The target was arabinogalactan endo-beta-1,4-galactanase from Lactobacillaceae, possibly a single domain of it: MQTGFQYIGDQHKTVYYNAQGQMLYGQQHLNGHWYLFDTVTFLMKTGFQYIANQHKIVYYNNNGQMLYGFQKIKGKTYHFNTQIGARI

The starting binder was a nanobody (VHH), numbered here sequentially along its chain: QVQLQESGGGLVQAGGSLRLSCAASGSISSINEMGWYRQAPGKQRELLASITSSGKAEYADSVKDRFTISRDNAKNTVYLQINSLKPEDTAVYYCNSQQLRNPFTSDHYWGQGTQVTVSS

Predicted structure:
């Protein structure tokens, strides 16, 4: 039974299995960080993402973790709300 | 709802200093952050500094040696001390507040701005 983060090397994809072996999707709070997994493919998302039901744009680093505060991304400084990660 | 009122702007000689204030009133959440932006004519709004209700401050690289943000939670007021002013600091300075509503969303508010004009 698979648990935790699992890297699928053939497809350069990361998924997450809960303790019951179920593949997670959507917004997930894991190990003190927020992640986003695609609701169809279950793949971990990175980069800028629009969270429609919360009306916000957020940013996930290359490890899938949501970033907060002042962040320099491709040479530009962005301001993400320190509590919810929303780009200001 | 929250209202923001900036003050403390004005005309100042290069090398001088100003202390800007942003007073927040209304239904202020216990978890919030407030920040300062500026916009010069014909330019995009520029992020300067922010401070959380717990007192953690962050600064844009362009100003971190000259500007200091602080807050007085008893007065719901945030201050921006702007030192060693240059003509290129001439802009309208805006206060912003982010008020936590629930763990996933916050409400945001902007002040009307205060003009800072730096003469040589």
């Amino acid at each position: 039974m698979q648990t935790g983060f699992q890297y699928i090397g053939d497809q350069h994809k990361t998924v997450y299995y809960n303790a019951q072996g179920q593949m997670l999707y959507g917004q997930q709070h894991l190990n003190g960080h927020w992640y986003l997994f695609d609701t169809v493919t279950f793949l971990m998302k990175t980069g800028f993402q629009y969270i429609a039901n919360q009306h916000k744009i957020v940013y996930y680093n290359n490890n899938g973790q949501m970033l907060y505060g002042f962040q320099k991304i491709k040479g530009k400084t962005y301001h993400f709300n320190t509590q919810i990660g929303a780009r200001i | 709802q929250v209202q923001l009122q900036e003050s403390g702007g004005g005309l100042v000689q290069a090398g001088g200093s100003l202390r800007l204030s942003c007073a927040a009133s209304g239904s202020i959440s216990s978890i919030n952050e407030m920040g300062w932006y500026r916009q010069a004519p014909g330019k995009q709004r520029e992020l300067l500094a922010s401070i959380t209700s717990s007192g953690k401050a962050e600064y844009a690289d362009s100003v971190k040696d000259r500007f200091t943000i602080s807050r007085d939670n008893a007065k719901n007021t945030v201050y921006l001390q702007i030192n060693s002013l240059k003509p290129e600091d001439t802009a309208v300075y805006y206060c912003n507040s982010q008020q936590l509503r629930n763990p996933f969303t916050s409400d945001h508010y902007w002040g009307q701005g205060t003009q800072v004009t730096v003469s040589s």

The site combined strand residues of the target, including Trp34, Lys56, Phe70 and His79, with loops bearing Gln54 and the stretch from Asn81 to Ile88. The binder's CDR1 lay against Asn81, Thr82 and Gln83, its CDR2 against Phe70, and its framework against Phe70, His79 and Ile88. CDR3 reached from Ile88 and Asn81 across to Trp34, Gln54 and Lys56.

All structures and effects on binding came from a model, and nothing was measured. Each variant was compared with the reference, the best design up to that point.

## Variant 1: T105M

T105M, in CDR3, left predicted affinity about the same. Methionine packed against the target's Gln54 as threonine had, so the longer side chain fitted without finding a new partner. The starting design remained the reference.

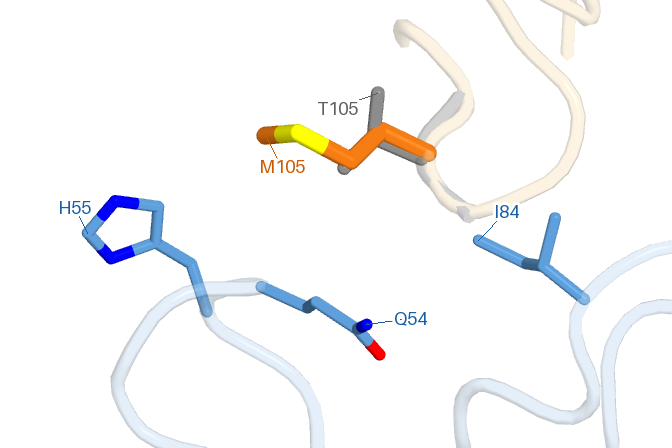
T105M near the target's Gln54, His55 and Ile84, with the old side chain gray, the new one orange and target residues blue. Only one of the repeated predictions is pictured each time, with dashes for its possible hydrogen bonds; some don't hold up in repeat predictions, and the text doesn't count them.

## Variant 2: S106I

The CDR3 swap S106I was predicted to diminish binding and was dropped. Serine had hydrogen-bonded to the target's Asn81, which isoleucine's side chain cannot do. That loss may have mattered, but the model could not place the variant reliably.

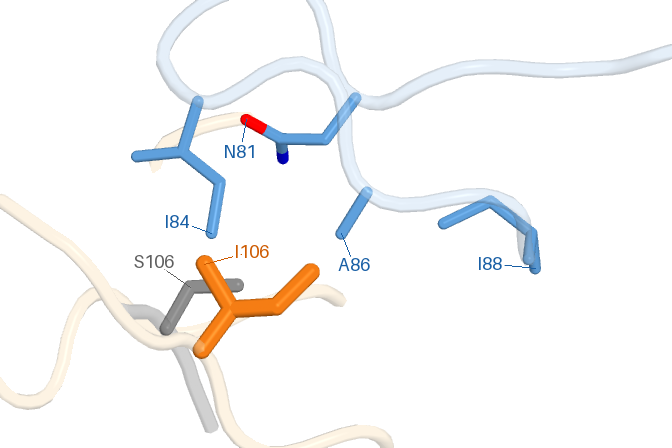
S106I with the target's Asn81, Ile84, Ala86 and Ile88.

## Variant 3: F104L

With F104L, predicted affinity was far lower. This CDR3 phenylalanine had rested against the target's Trp34 and Gln54 while its backbone hydrogen-bonded to Lys56. Leucine gave no dependable binding geometry, suggesting that hydrophobicity alone could not replace the flat aromatic ring.

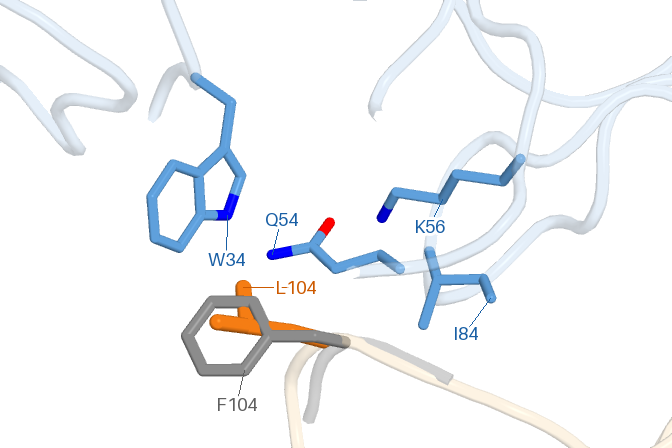
F104L with the target's Trp34, Gln54, Lys56 and Ile84.

## Variant 4: T105N

T105N was far inferior by the score. Threonine's contact with the target's Gln54 gave way to an uncertain pose. Both threonine and methionine offer nonpolar surface, so asparagine's amide may have been too polar for this spot.

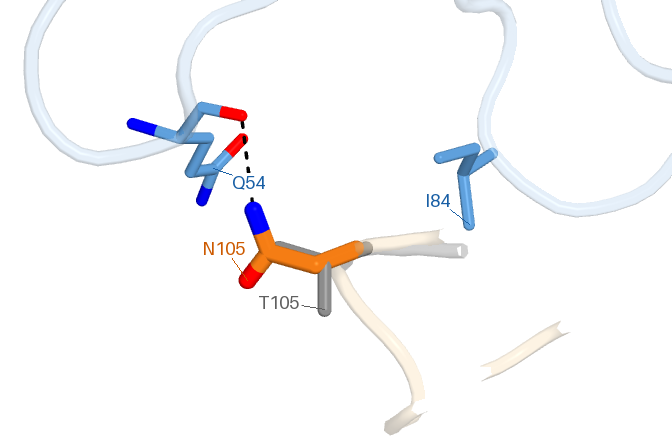
T105N with the target's Gln54 and Ile84.

## Variant 5: F104V

Predicted affinity was lower with F104V, and the complex could not be modelled convincingly. Like leucine, valine probably failed to cover the target's Trp34 and Gln54 as the ring had. Nothing in the contacts explained why the smaller residue cost less.

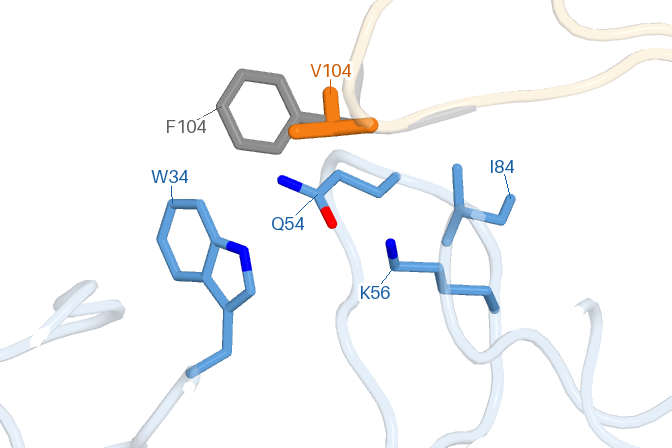
F104V with the target's Trp34, Gln54, Lys56 and Ile84.

## Variant 6: H108V

H108V, in CDR3, was predicted to boost binding and became the reference. Neither histidine nor valine stayed in contact with the target, but hydrogen bonds shifted elsewhere. The binder's Ser50 gained one to the target's His79, and its Gln98 replaced Ser106 as the partner of the target's Asn81. Valine may have acted indirectly, by changing how CDR3 sat.

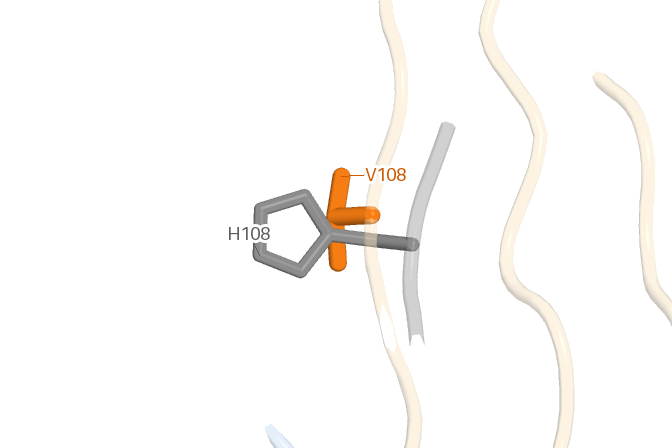
H108V, with no target residue close enough to be drawn.

## Variant 7: S50G

S50G, in CDR2, was inferior by the score and was not kept. Serine had packed against the target's Phe70 and hydrogen-bonded to His79, whereas glycine only grazed Phe70. New packing of the binder's Glu33 against Asn81 apparently did not compensate.

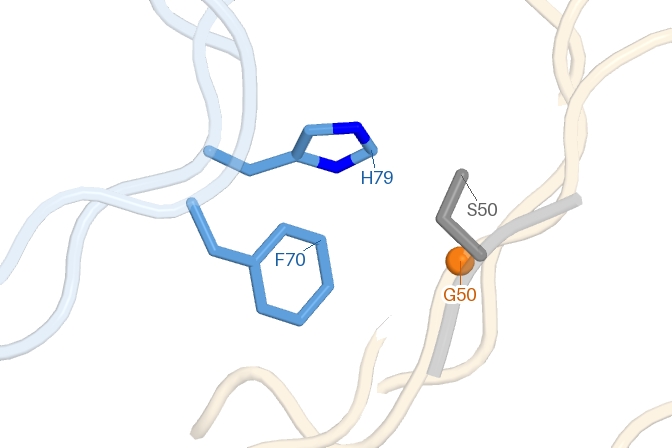
S50G with the target's Phe70 and His79.

## Variant 8: S106I

On the reference carrying Val108, S106I gave higher predicted affinity and was carried forward. Serine now only brushed the target's Asn81 and Ile84, while isoleucine packed against both. The binder's Glu33 gained a hydrogen bond to Asn81, and Ser50 lost its bond to His79.

The same swap had lowered predicted affinity in the starting design. A plausible reading is that once Gln98 had taken over the bond to Asn81, position 106 was free to supply hydrophobic bulk.

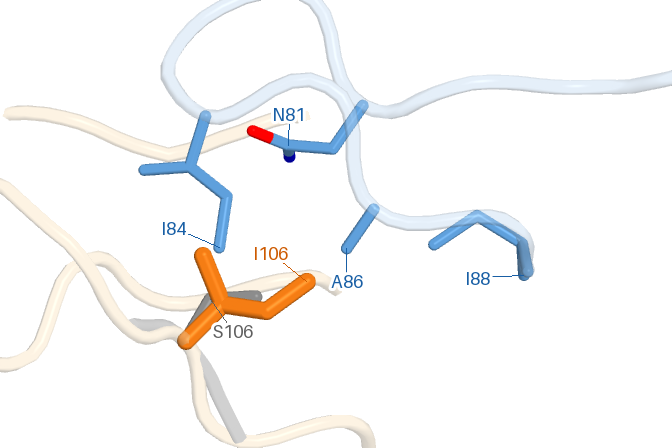
S106I with the target's Asn81, Ile84, Ala86 and Ile88.

## Variant 9: S50G

Repeated on the new reference, S50G was again predicted to diminish binding. Serine had no bond to His79 to lose this time, which pointed to its packing against the target's Phe70, or to glycine's flexibility, as the cause.

The interface also rearranged. The binder gained a hydrogen bond from Asn32 to Asn81, a salt bridge from Asp61 to Lys72 and packing of Leu100 against Gln83. It lost the Ile31 contact with Gln83 and the Glu33 bond to Asn81. Ser50 stayed.

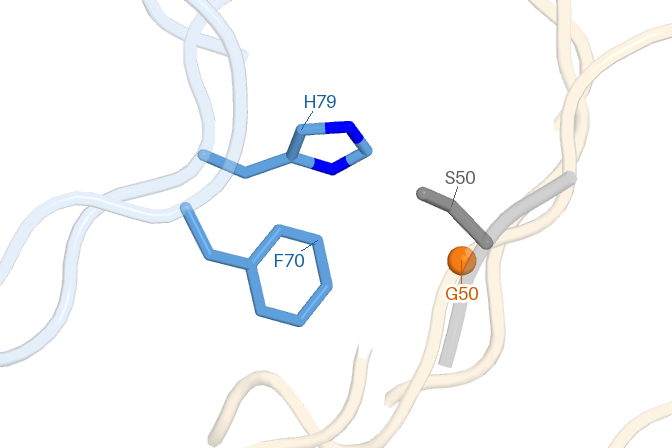
S50G with the target's Phe70 and His79.

## Variant 10: L100F

The CDR3 swap L100F left predicted affinity much lower. Phenylalanine packed against the target's Gln83 and Ile84, which leucine had scarcely reached. However, the binder's Phe104 lost both Trp34 and its backbone bond to Lys56, and Thr105 lost Gln54. The larger ring seemed to gain local contact by displacing a more valuable part of the loop.

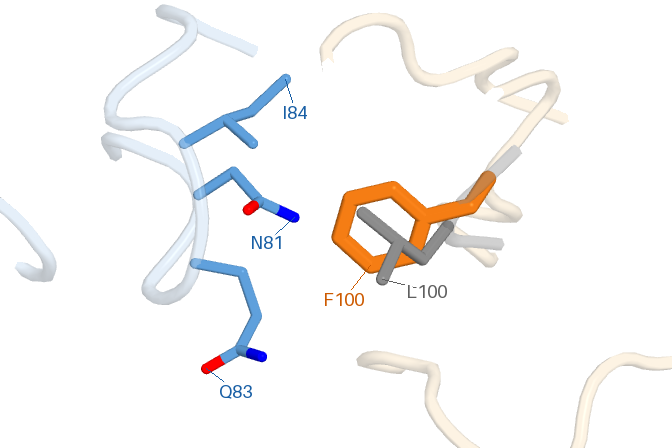
L100F with the target's Asn81, Gln83 and Ile84.

## Variant 11: E58M and T105M

Together, E58M in CDR2 and T105M in CDR3 were superior by the score, and both entered the reference. Glu58 had packed against the target's Gly69 and Phe70 and hydrogen-bonded to the Phe70 backbone. Methionine gave up that bond, kept the packing and extended it to Thr82. Met105 added the target's His55 to the Gln54 contact, and the binder's Leu100 settled against Gln83.

Flexible, nonpolar side chains plausibly suited both surfaces. T105M alone had been neutral, but on an earlier design, so neither swap could take sole credit.

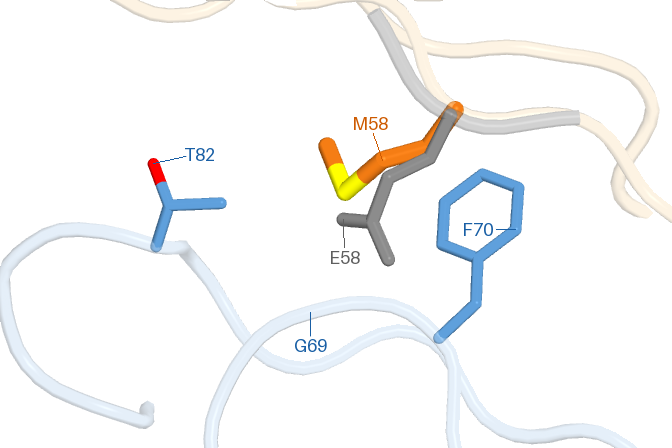
E58M with the target's Gly69, Phe70 and Thr82.

## Variant 12: N96D and F104W

The CDR3 pair N96D and F104W was predicted to diminish binding and was set aside. Either residue at 96 made only glancing contact with the target's Ile88. Tryptophan at 104 kept Gln54 and the backbone bond to Lys56 but lost Trp34, and the binder's Leu100 left Gln83. The indole may have been too large, though the new charge at 96 could also have contributed.

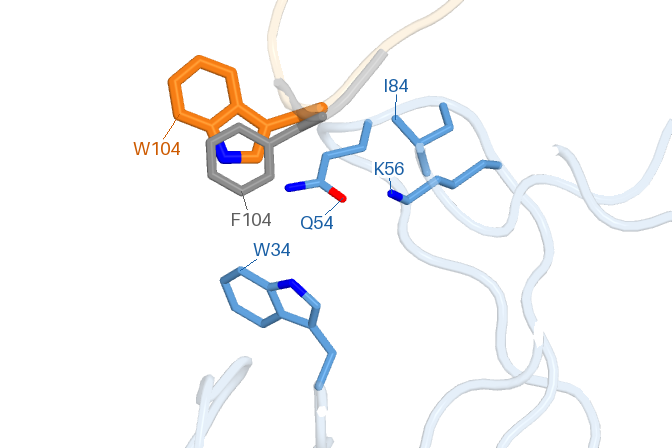
F104W with the target's Trp34, Gln54, Lys56 and Ile84.

## Variant 13: Q98L and I106F

Combining Q98L with I106F was far inferior by the score, and no trustworthy pose emerged. Gln98 had hydrogen-bonded to the target's Asn81 and packed against Ile88, while Ile106 lay against Asn81, Ile84 and Ala86. Leucine could not make that bond and phenylalanine may have crowded its neighbors, but the two effects were not separable.

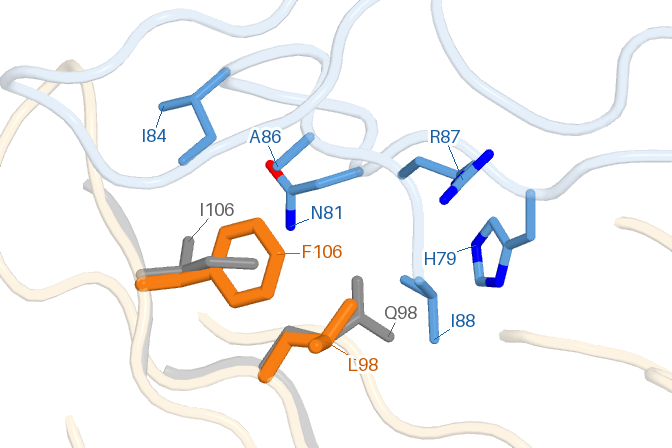
I106F and Q98L with the target's His79, Asn81, Ile84, Ala86, Arg87 and Ile88.

## Variant 14: Q98Y and F104L

Predicted affinity was far lower with Q98Y and F104L, and the binder's placement was uncertain. The pair removed both the amide that bonded to the target's Asn81 and the ring that lay against Trp34. Since F104L alone had been very costly earlier, this said little about tyrosine at 98.

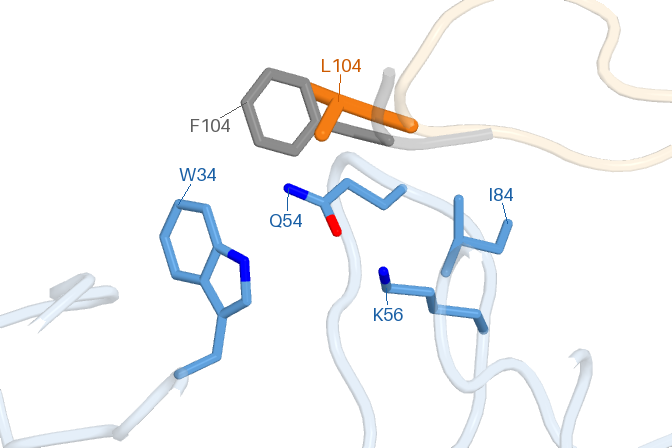
F104L with the target's Trp34, Gln54, Lys56 and Ile84.

## Variant 15: Y59F

Y59F, in CDR2, was about level by the score, and the reference stood. Both rings only skimmed the target's Phe70, so the hydroxyl appeared dispensable. The binder's Leu100 lost its Gln83 contact at no evident cost.

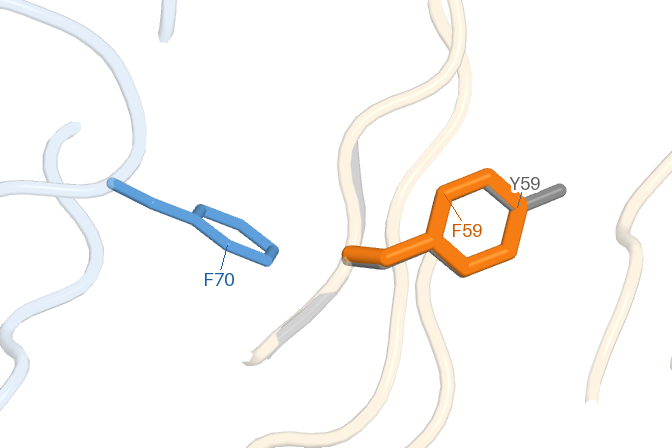
Y59F with the target's Phe70.

## Variant 16: M105T and I106D

M105T with I106D was predicted to diminish binding sharply, and the model found no settled pose. Met105 had covered the target's Gln54 and His55, and Ile106 had covered Asn81, Ile84 and Ala86. Threonine at 105 had served in earlier references, so suspicion fell on placing a charged aspartate against a largely nonpolar patch, although that swap was not tested alone.

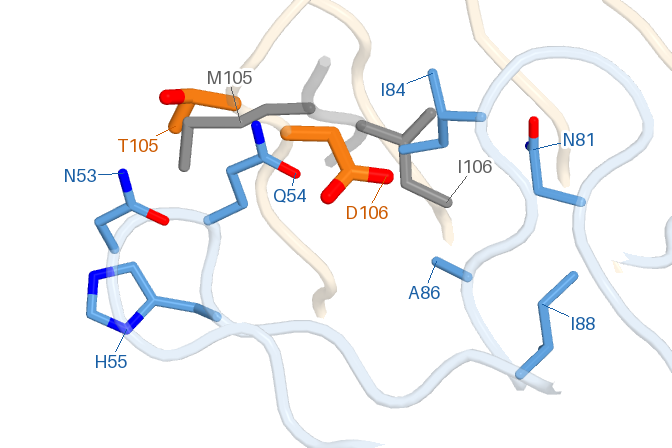
I106D and M105T with the target's Asn53, Gln54, His55, Asn81, Ile84, Ala86 and Ile88.

## Variant 17: Q98K

On its own, Q98K gave much lower predicted affinity and no reliable pose. Glutamine's neutral amide had bonded to the target's Asn81 while the side chain packed against Ile88. Lysine is longer, charged and unable to accept a hydrogen bond, and probably could not fill both roles.

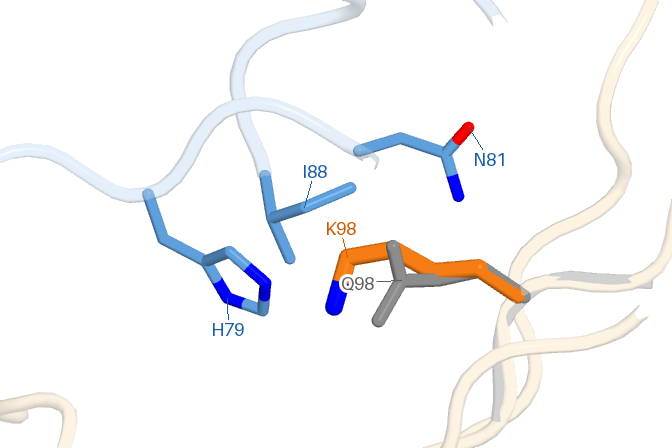
Q98K laid onto the earlier design's pose, with the target's His79, Asn81 and Ile88.

## The overall best design

The best design was variant 11, carrying E58M, T105M, S106I and H108V: QVQLQESGGGLVQAGGSLRLSCAASGSISSINEMGWYRQAPGKQRELLASITSSGKAMYADSVKDRFTISRDNAKNTVYLQINSLKPEDTAVYYCNSQQLRNPFMIDVYWGQGTQVTVSS

Its predicted affinity was far higher than that of the start, and its interface was modelled with confidence.

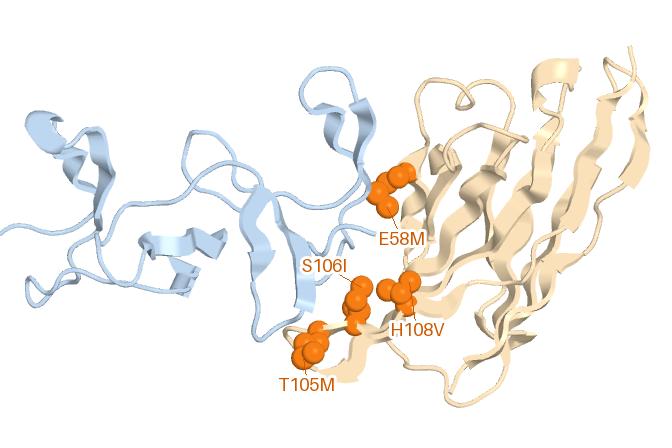
The whole final complex, with the target pale blue, the binder pale orange and side chains that differ from the start as orange spheres.

## What this target wants

The predictions favored a CDR3 held at two places. At one, the binder's Phe104 lay against the target's Trp34 and Gln54 and bonded through its backbone to Lys56, with methionine or threonine beside it at 105. At the other, Gln98 bonded to Asn81 and packed against Ile88. Isoleucine at 106 suited the patch around Ile84 and Ala86, but was favored only with valine at 108.

Around the target's Phe70, the predictions favored keeping the binder's Ser50, and Met58 was part of the best design. That design also retained Leu47 against Phe70 and His79, and polar partners in Tyr37 for His79 and Glu33 for His79, Asn81 and Thr82. Its Ile31 and Thr52 packed against Gln83 and Thr82, respectively. None of these five was varied.

The predictions argued against smaller aliphatic residues at 104, asparagine at 105, glycine at 50, lysine at 98 and phenylalanine at 100. Tryptophan at 104, leucine or tyrosine at 98, and phenylalanine or aspartate at 106 fared poorly too, but only in paired swaps. Added packing appeared worthwhile only when Phe104 and Gln98 kept their hold on the target.